Biochemist: The nanobody covers a mostly helical surface, with a few loop residues, on a bacterial PIN domain-containing protein.

The target is: MKIVFDTNIVLDVLLKREPFAGVAINLFTAVEQNVIRGFLCATTITTIDYLVAKAKDRHLAKQATNHLLQLFDIAEVNHTILKTAVNSDFNDFEDAVLYQAGCYAAVDGFVTRNVKDFKKAELPIYNPDELWAIVQVTP

The starting binder is: QLQLVESGGGLVQAGGSMRLSCAASRNIIYYEVGWHRQAPGKQRELVAKILRGSTDYADSVKGRFTISRDNTKNTVYLQMNSLKVEDTAVYYCAAYIRLLDEYYWGQGTQVTVSS

A model of the two together, with the target as the first chain:
């Protein structure tokens, strides 16, 4: 089961943002254990590096980025993805790019706290609790 | 925040048995969970750990202790048989997150083995 994680889920884990951090960390443990094949959009990686460097320092940003690249596959962003995203019905361009990158990578779905921002999506969009309910039935 | 609560400790005679429980405040099915112990004046040591179905034990407890989990109750158990006086310690449950390289610890439960 291939799932794109949106940037806010990654921030919930790295910055331990309550009340969201608990379920986000559990989903990360599912990726670590190969229960989910996790994907990050290439733009998520650049955003995380910037935000961690800003909030902490360059050394911690490099460590976080390397750990994410080790744990997740990357949904690439190319010219076709950007062109499709800019012409989509999404309100947020970054969400549109993340969605199209996931579609191009042939993922099975997405996890985000802002499911309503993905109303035009044809692939499944889970909130963190919904995805966690699915993955914890795997013995 | 993940909380771990140990129970089942107490006083037991040498050669006896005891079962410790570690109840988690949320699902920990994909966490590495371990039992550690600290005897008076000694450093905390790993006793047993479980990750999904894989178990590992300290040499001093192999064949006497069994770690298990009940994922429906978010609980990890340590069955301790053939207890020895040297098993006397405070026993701690710990959950480990490899991504963060962090441990979540319980408060501990005392096990006292009398001769």
């Amino acid at each position: 089961m291939k799932i794109v994680f949106d940037t806010n889920i990654v921030l919930d884990v790295l910055l331990k943002r309550e009340p969201f951090a608990g379920v986000a960390i559990n989903l990360f443990t599912a990726v670590e254990q190969n229960v989910i094949r996790g994907f990050l959009c290439a733009t998520t990686i650049t955003t995380i590096d910037y935000l961690v460097a800003k909030a902490k320092d360059r050394h911690l940003a490099k460590q976080a980025t390397n750990h994410l690249l080790q744990l997740f596959d990357i949904a690439e962003v190319n010219h076709t993805i950007l062109k499709t995203a800019v012409n989509s019905d999404f309100n947020d361009f970054e969400d549109a790019v993340l969605y199209q990158a996931g579609c191009y990578a042939a993922v099975d779905g997405f996890v985000t706290r802002n499911v309503k921002d993905f109303k035009k999506a044809e692939l499944p969009i889970y909130n963190p609790d919904e995805l966690w309910a699915i993955v914890q039935v795997t013995p | 925040q993940l909380q771990l609560v140990e129970s089942g400790g107490g006083l037991v005679q040498a050669g006896g048995s005891m079962r410790l429980s570690c109840a988690a405040s949320r699902n920990i099915i994909y966490y590495e969970v371990g039992w550690h112990r600290q005897a008076p004046g000694k450093q905390r040591e790993l006793v047993a750990k479980i990750l999904r179905g894989s178990t590992d034990y300290a040499d001093s407890v192999k064949g006497r202790f069994t770690i298990s989990r009940d994922n429906t109750k978010n609980t990890v158990y340590l069955q301790m048989n053939s207890l020895k006086v040297e098993d006397t310690a405070v026993y701690y449950c710990a959950a480990y997150i490899r991504l963060l390289d962090e441990y979540y610890w319980g408060q501990g439960t005392q096990v006292t083995v009398s001769s």

Structural biologist: None of these binders has been made or assayed, so structures and outcomes alike are predictions. Numbering runs sequentially along each chain and follows no antibody scheme.

Biochemist: Is the binder edit I29Q an upgrade?

Structural biologist: Yes, a predicted upgrade. In CDR1, I29 rests against target W132. Glutamine instead lies against target Q136 and hydrogen-bonds to its backbone, which isoleucine's side chain cannot do, and that may explain the gain. Binder N27 loses its own bond to Q136, while binder L100 gains contact with target V13. This becomes the best design so far.

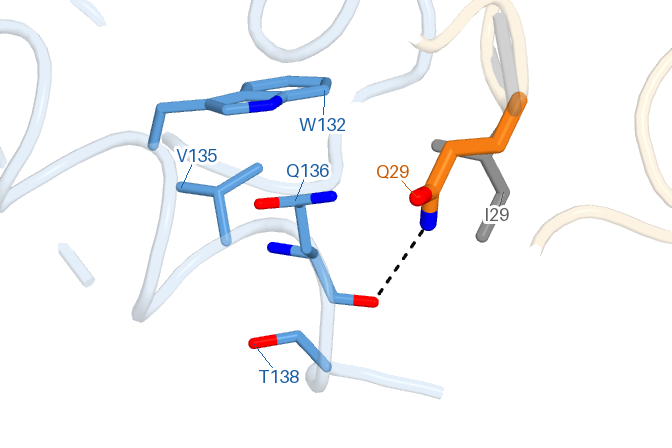
I29Q beside target W132, V135, Q136 and T138, with the old side chain gray, the new one orange and target residues blue. In every panel, a dashed line is a polar contact in that particular model; only those that persist from model to model count as bonds in the text.

Biochemist: Should adding R26L+N27H+E102Q make it bind worse?

Structural biologist: Yes, far worse in the prediction. In CDR1, R26 and the backbone of N27 hydrogen-bond to target N26, while E102 in CDR3 forms a salt bridge with target K16. The candidate has no reliable pose. Losing polar partners is a plausible cause, but no single edit can be blamed.

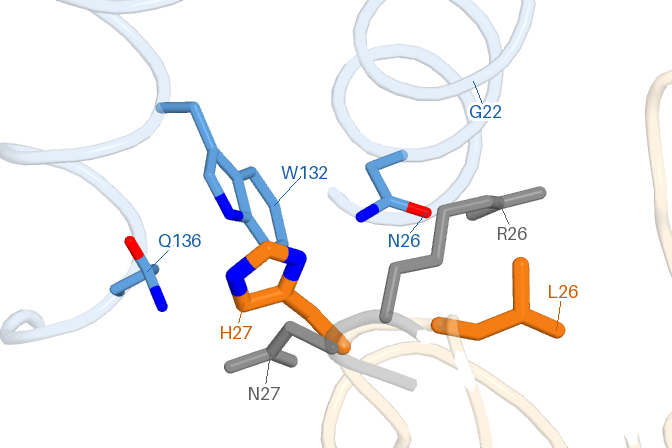
R26L+N27H overlaid on the earlier pose, near target G22, N26, W132 and Q136.

Biochemist: How would you tag Q29G+L100I: better, worse or tie?

Structural biologist: Worse, by a large computed margin. Glycine removes the side chain that bonds to target Q136, and isoleucine reshapes the CDR3 residue touching target V13. Either could matter, and the candidate cannot be placed with confidence.

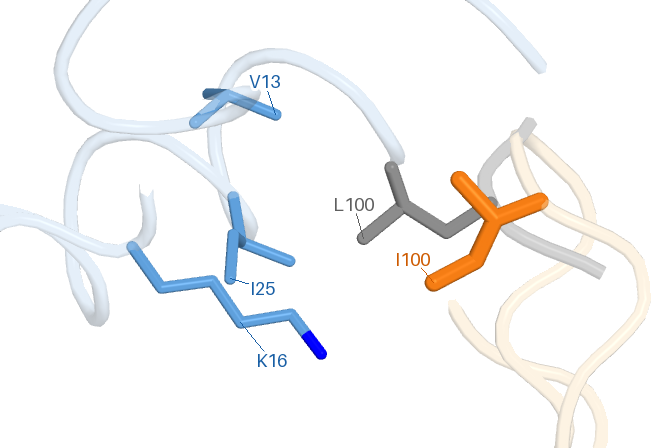
L100I overlaid on the earlier pose, near target V13, K16 and I25.

Biochemist: Would you expect N27Y+Y31F+Y104R to destabilise the complex?

Structural biologist: Yes, I expect severe destabilisation. Binder N27 sits against target W132, Y31 hydrogen-bonds to target N26, and Y104 in CDR3 grazes target I25. Added bulk at 27 or charge at 104 might be unwelcome, but without a dependable pose the cause stays open.

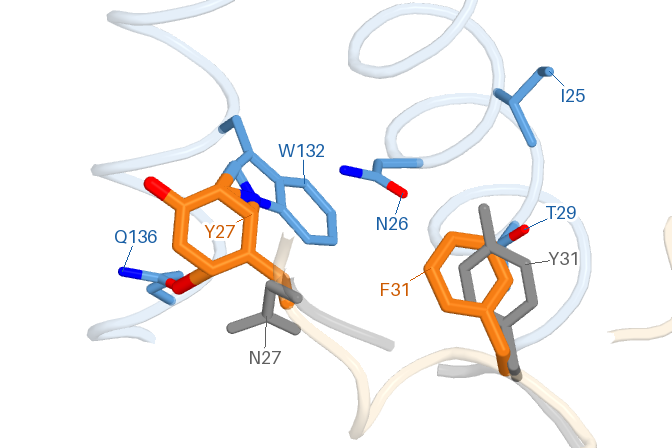
N27Y+Y31F with target I25, N26, T29, W132 and Q136.

Biochemist: Is L99I+L100V+E102R an upgrade?

Structural biologist: No, a large predicted downgrade. In CDR3, L99 nestles against target F28, H67 and L71. The candidate docks differently: I99 meets target L14, L60, Q63 and A64, position 100 moves from target V13 to H67, and the reversed charge at 102 pairs with target E32 in place of K16. These new contacts apparently do not make up for the old ones.

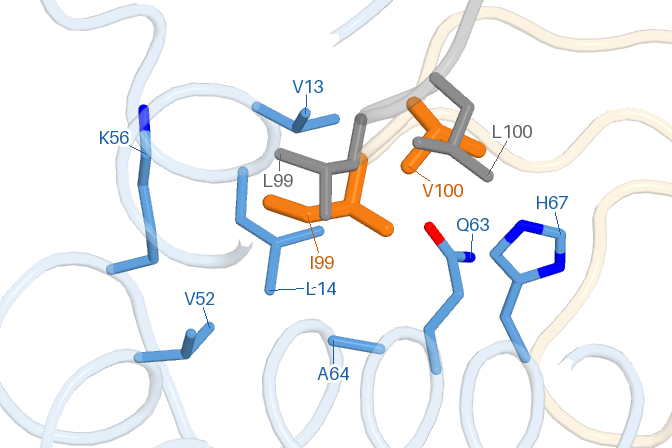
L99I+L100V, with the old binder overlaid on the new pose, near target V13, L14, Q63, A64 and H67.

Biochemist: We are deciding what to keep, so should Y30N+I97T bind worse than the best design so far?

Structural biologist: Yes, it is predicted to bind far worse. Binder Y30 spreads across target T29, A30, Q33, V35, W132 and V135, while I97 in CDR3 brushes target I25. Both become smaller and more polar, probably sacrificing nonpolar packing, and no convincing pose emerges.

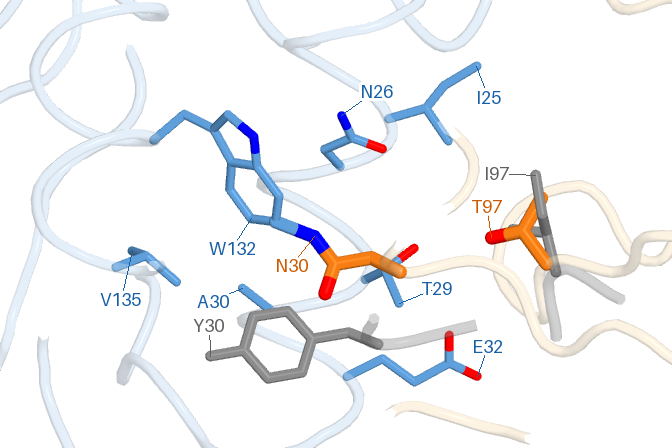
Y30N+I97T with target I25, T29, A30, W132 and V135.

Biochemist: Better, worse or tie for Y31F+L51Q?

Structural biologist: Better, as modelled. Without its hydroxyl, binder residue 31 loses the bond to target N26, but its ring keeps target T29 and adds I25. In CDR2, Q51 only skims target Q33, where leucine made fuller contact. Binder Q29 gains target W132, and binder R52 gains target V35 and a backbone hydrogen bond to Q33. The benefit may come through those neighbours, though neither edit is isolated. Both carry forward.

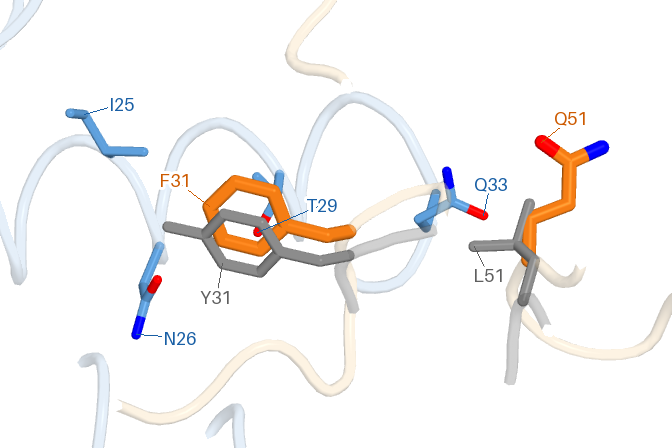
Y31F+L51Q with target I25, N26, T29 and Q33.

Biochemist: Would you expect Y104G to destabilise that complex?

Structural biologist: Yes, it is predicted to be much less stable. Binder Y104 makes only glancing contact with target I25, so contacts do not explain why the pose becomes uncertain. The ring may support CDR3, which glycine could loosen.

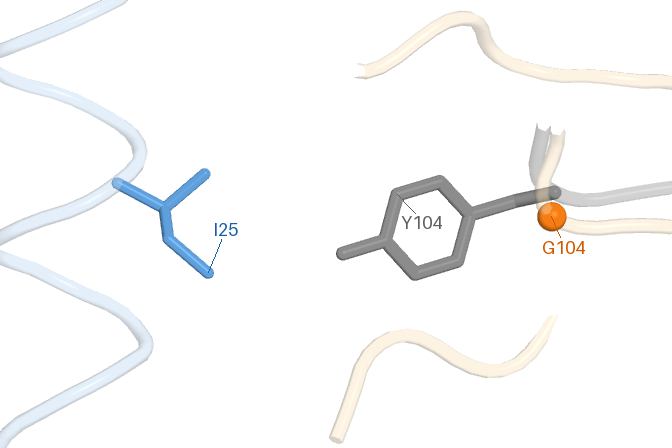
Y104G beside target I25.

Biochemist: Does N27L+Y30L count as an upgrade?

Structural biologist: No, a steep computed downgrade. Binder N27 and Y30 both touch target W132, and Y30 also bonds to the backbone of target V135. No trustworthy pose remains. Leucine may be a poor substitute for a broad ring, although the edit at 27 could contribute.

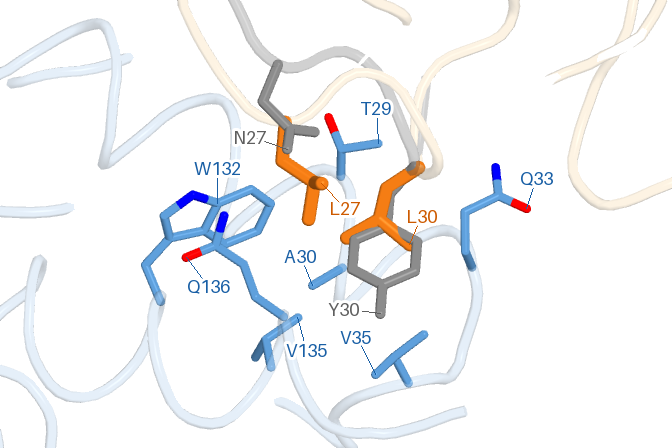
N27L+Y30L with target T29, A30, V35, W132 and V135.

Biochemist: Should L99T bind worse than the best design so far?

Structural biologist: Yes, its predicted binding is worse. Binder L99 now contacts target V13, L14, F28, H67, L68 and L71. Of these, threonine packs against only F28. It retains the backbone hydrogen bonds to target E32 and H67 and adds another bond to E32, which apparently cannot repay the lost hydrophobic packing. Leucine stays.

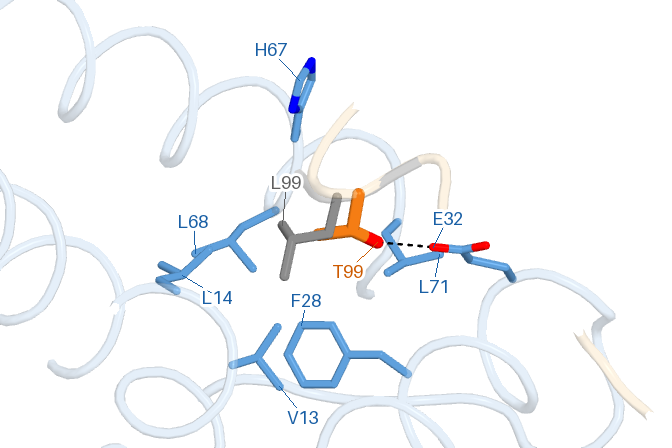
L99T with target V13, L14, F28, E32, H67, L68 and L71.

Biochemist: Which tag fits I28V+F31Y+L99F: better, worse or tie?

Structural biologist: Better, by prediction. Binder F99 spans target V13, I25, F28, T29 and L71, a largely nonpolar patch that should suit a ring, and keeps the backbone bond to H67. Binder Y31 regains its bond to target N26, while binder residue 28 has no consistent contact before or after. Binder Q51 settles against target Q33, though Q29 and R52 give up their recently gained contacts. Credit cannot be divided, and all three edits carry forward.

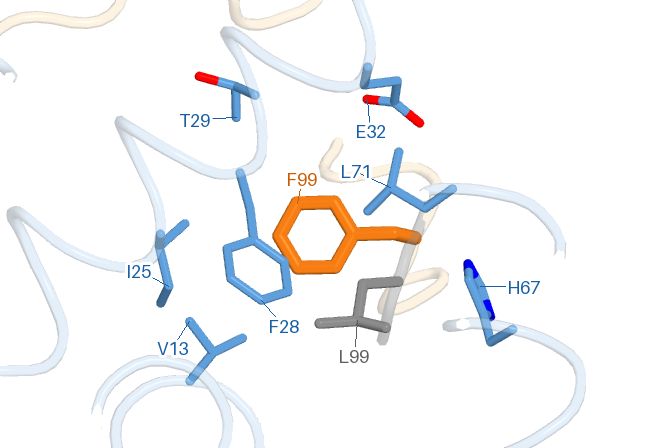
L99F with target V13, I25, F28, T29, H67 and L71.

Biochemist: Would Y30H destabilise the complex?

Structural biologist: Yes, greatly, according to the prediction. Binder Y30 covers target T29, A30, V35, W132 and V135 and bonds to the backbones of V135 and T138. Histidine yields no settled pose. Its ring may be too small and polar for this patch.

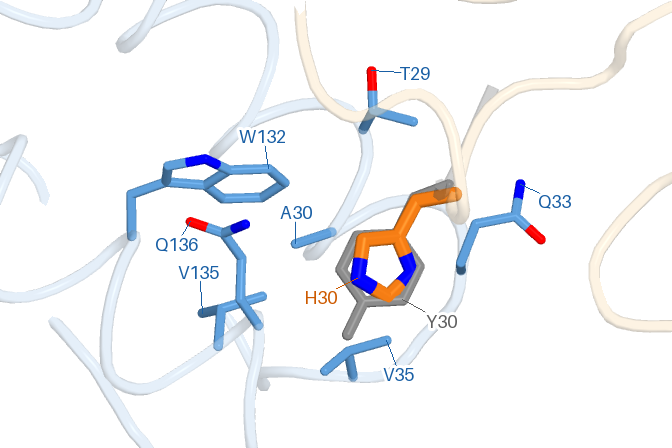
Y30H with target T29, A30, V35, W132 and V135.

Biochemist: Is Y30T an upgrade?

Structural biologist: No, a large modelled downgrade. Threonine touches target T29, A30 and W132 and hydrogen-bonds to T29, but no longer reaches V35, V135 or T138. Binder N27, Q51 and R52 also lose contacts. The short side chain seems unable to bridge the patch.

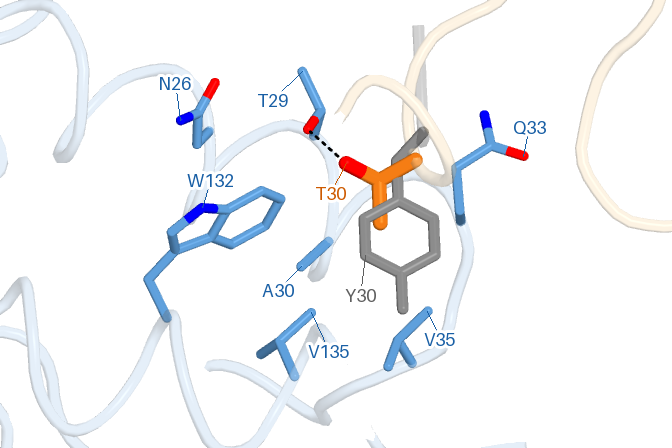
Y30T with target T29, A30, Q33, V35, W132 and V135.

Biochemist: Should Y30F bind worse than the best design so far?

Structural biologist: No, it is expected to bind about the same. Phenylalanine keeps tyrosine's packing partners while losing the bonds to target V135 and T138. That suggests the ring matters much more than the hydroxyl. With no clear gain, tyrosine stays.

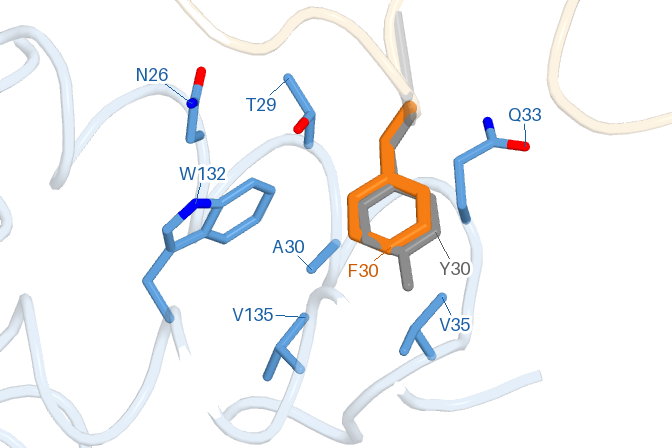
Y30F with target T29, A30, V35, W132 and V135.

Biochemist: Tag Y31G+F99S as better, worse or tie.

Structural biologist: Worse, and the predicted drop is large. Both binder rings lie against target I25 and T29, and F99 also reaches target V13, F28 and L71. Removing them probably strips packing from CDR1 and CDR3 at once, though the new pose is too uncertain to read.

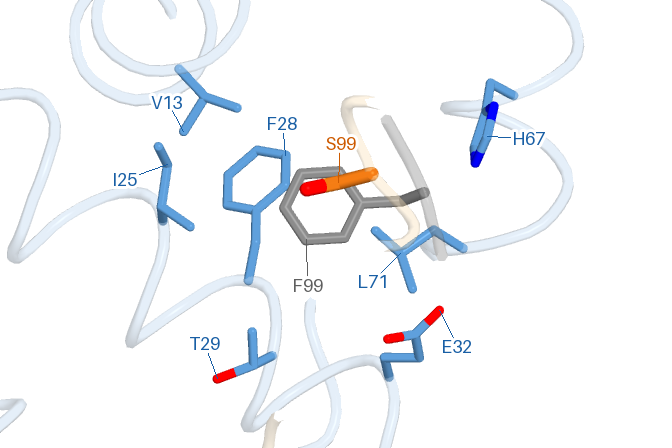
F99S overlaid on the earlier pose, near target V13, I25, F28, T29 and L71.

Biochemist: Do you expect I97S to destabilise the complex?

Structural biologist: Yes, I expect a much less stable complex. Binder I97 leans on target I25, and with serine there is no credible placement. This hydrophobic contact may be important, or isoleucine may help shape CDR3.

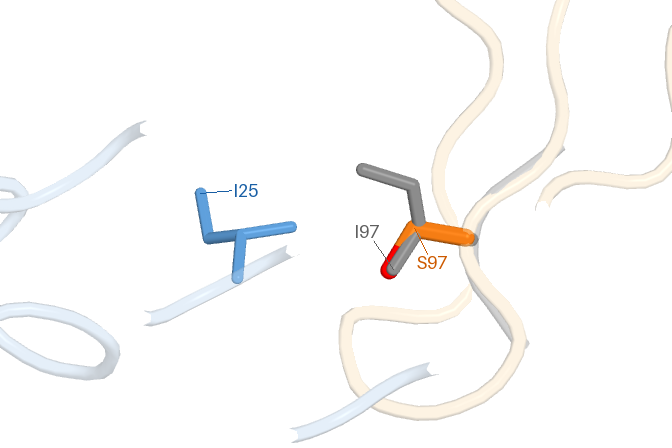
I97S beside target I25.

Biochemist: Is R98F+E102W+Y104D an upgrade?

Structural biologist: No, a major predicted downgrade. In CDR3, R98 lies against target E32, E102 pairs with target K16, and Y104 lightly touches target K16 and I25. The candidate has no well-defined pose. Replacing complementary charges with bulky rings may hurt, as may losing the tyrosine.

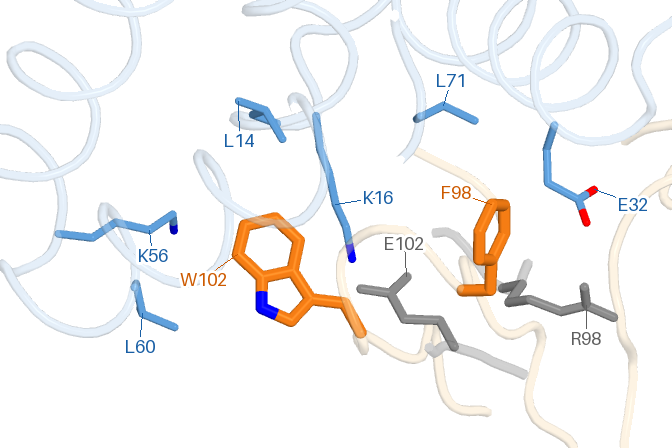
R98F+E102W with target L14, K16, E32, K56, L60 and L71.

Biochemist: Which design comes out best overall?

Structural biologist: The one carrying I28V+I29Q+L51Q+L99F, with position 31 back at tyrosine. It is predicted to bind far better than the start, with moderate confidence in the interface.

Its sequence is: QLQLVESGGGLVQAGGSMRLSCAASRNVQYYEVGWHRQAPGKQRELVAKIQRGSTDYADSVKGRFTISRDNTKNTVYLQMNSLKVEDTAVYYCAAYIRFLDEYYWGQGTQVTVSS

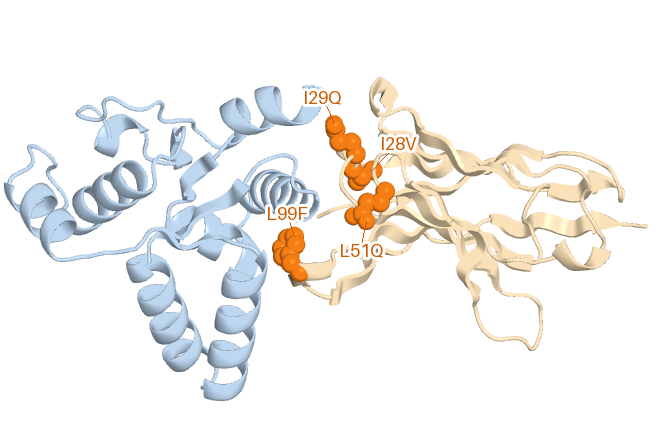
The final complex, with the target pale blue, the binder pale orange and side chains that differ from the start as orange spheres.

Biochemist: So what does this target want from a binder?

Structural biologist: The predictions favor two hydrophobic anchors. Binder position 30 wants tyrosine or phenylalanine against target A30, V35, W132 and V135. Position 99 wants a large nonpolar side chain, leucine or phenylalanine, against target V13, F28 and L71.

Around those anchors, they favor glutamine at 29 for the backbone of target Q136, isoleucine at 97 against target I25, and tyrosine at 104 despite its slight contact. The best design also keeps a ring at 31, R26 and N27 bonding to target N26, R98 beside target E32, and E102 paired with target K16, though evidence for these comes only from combined edits.

They argue against small or polar replacements at 30, 97 and 99, and against glycine at 104. At either anchor, a new hydrogen bond appears to be a poor trade for lost packing.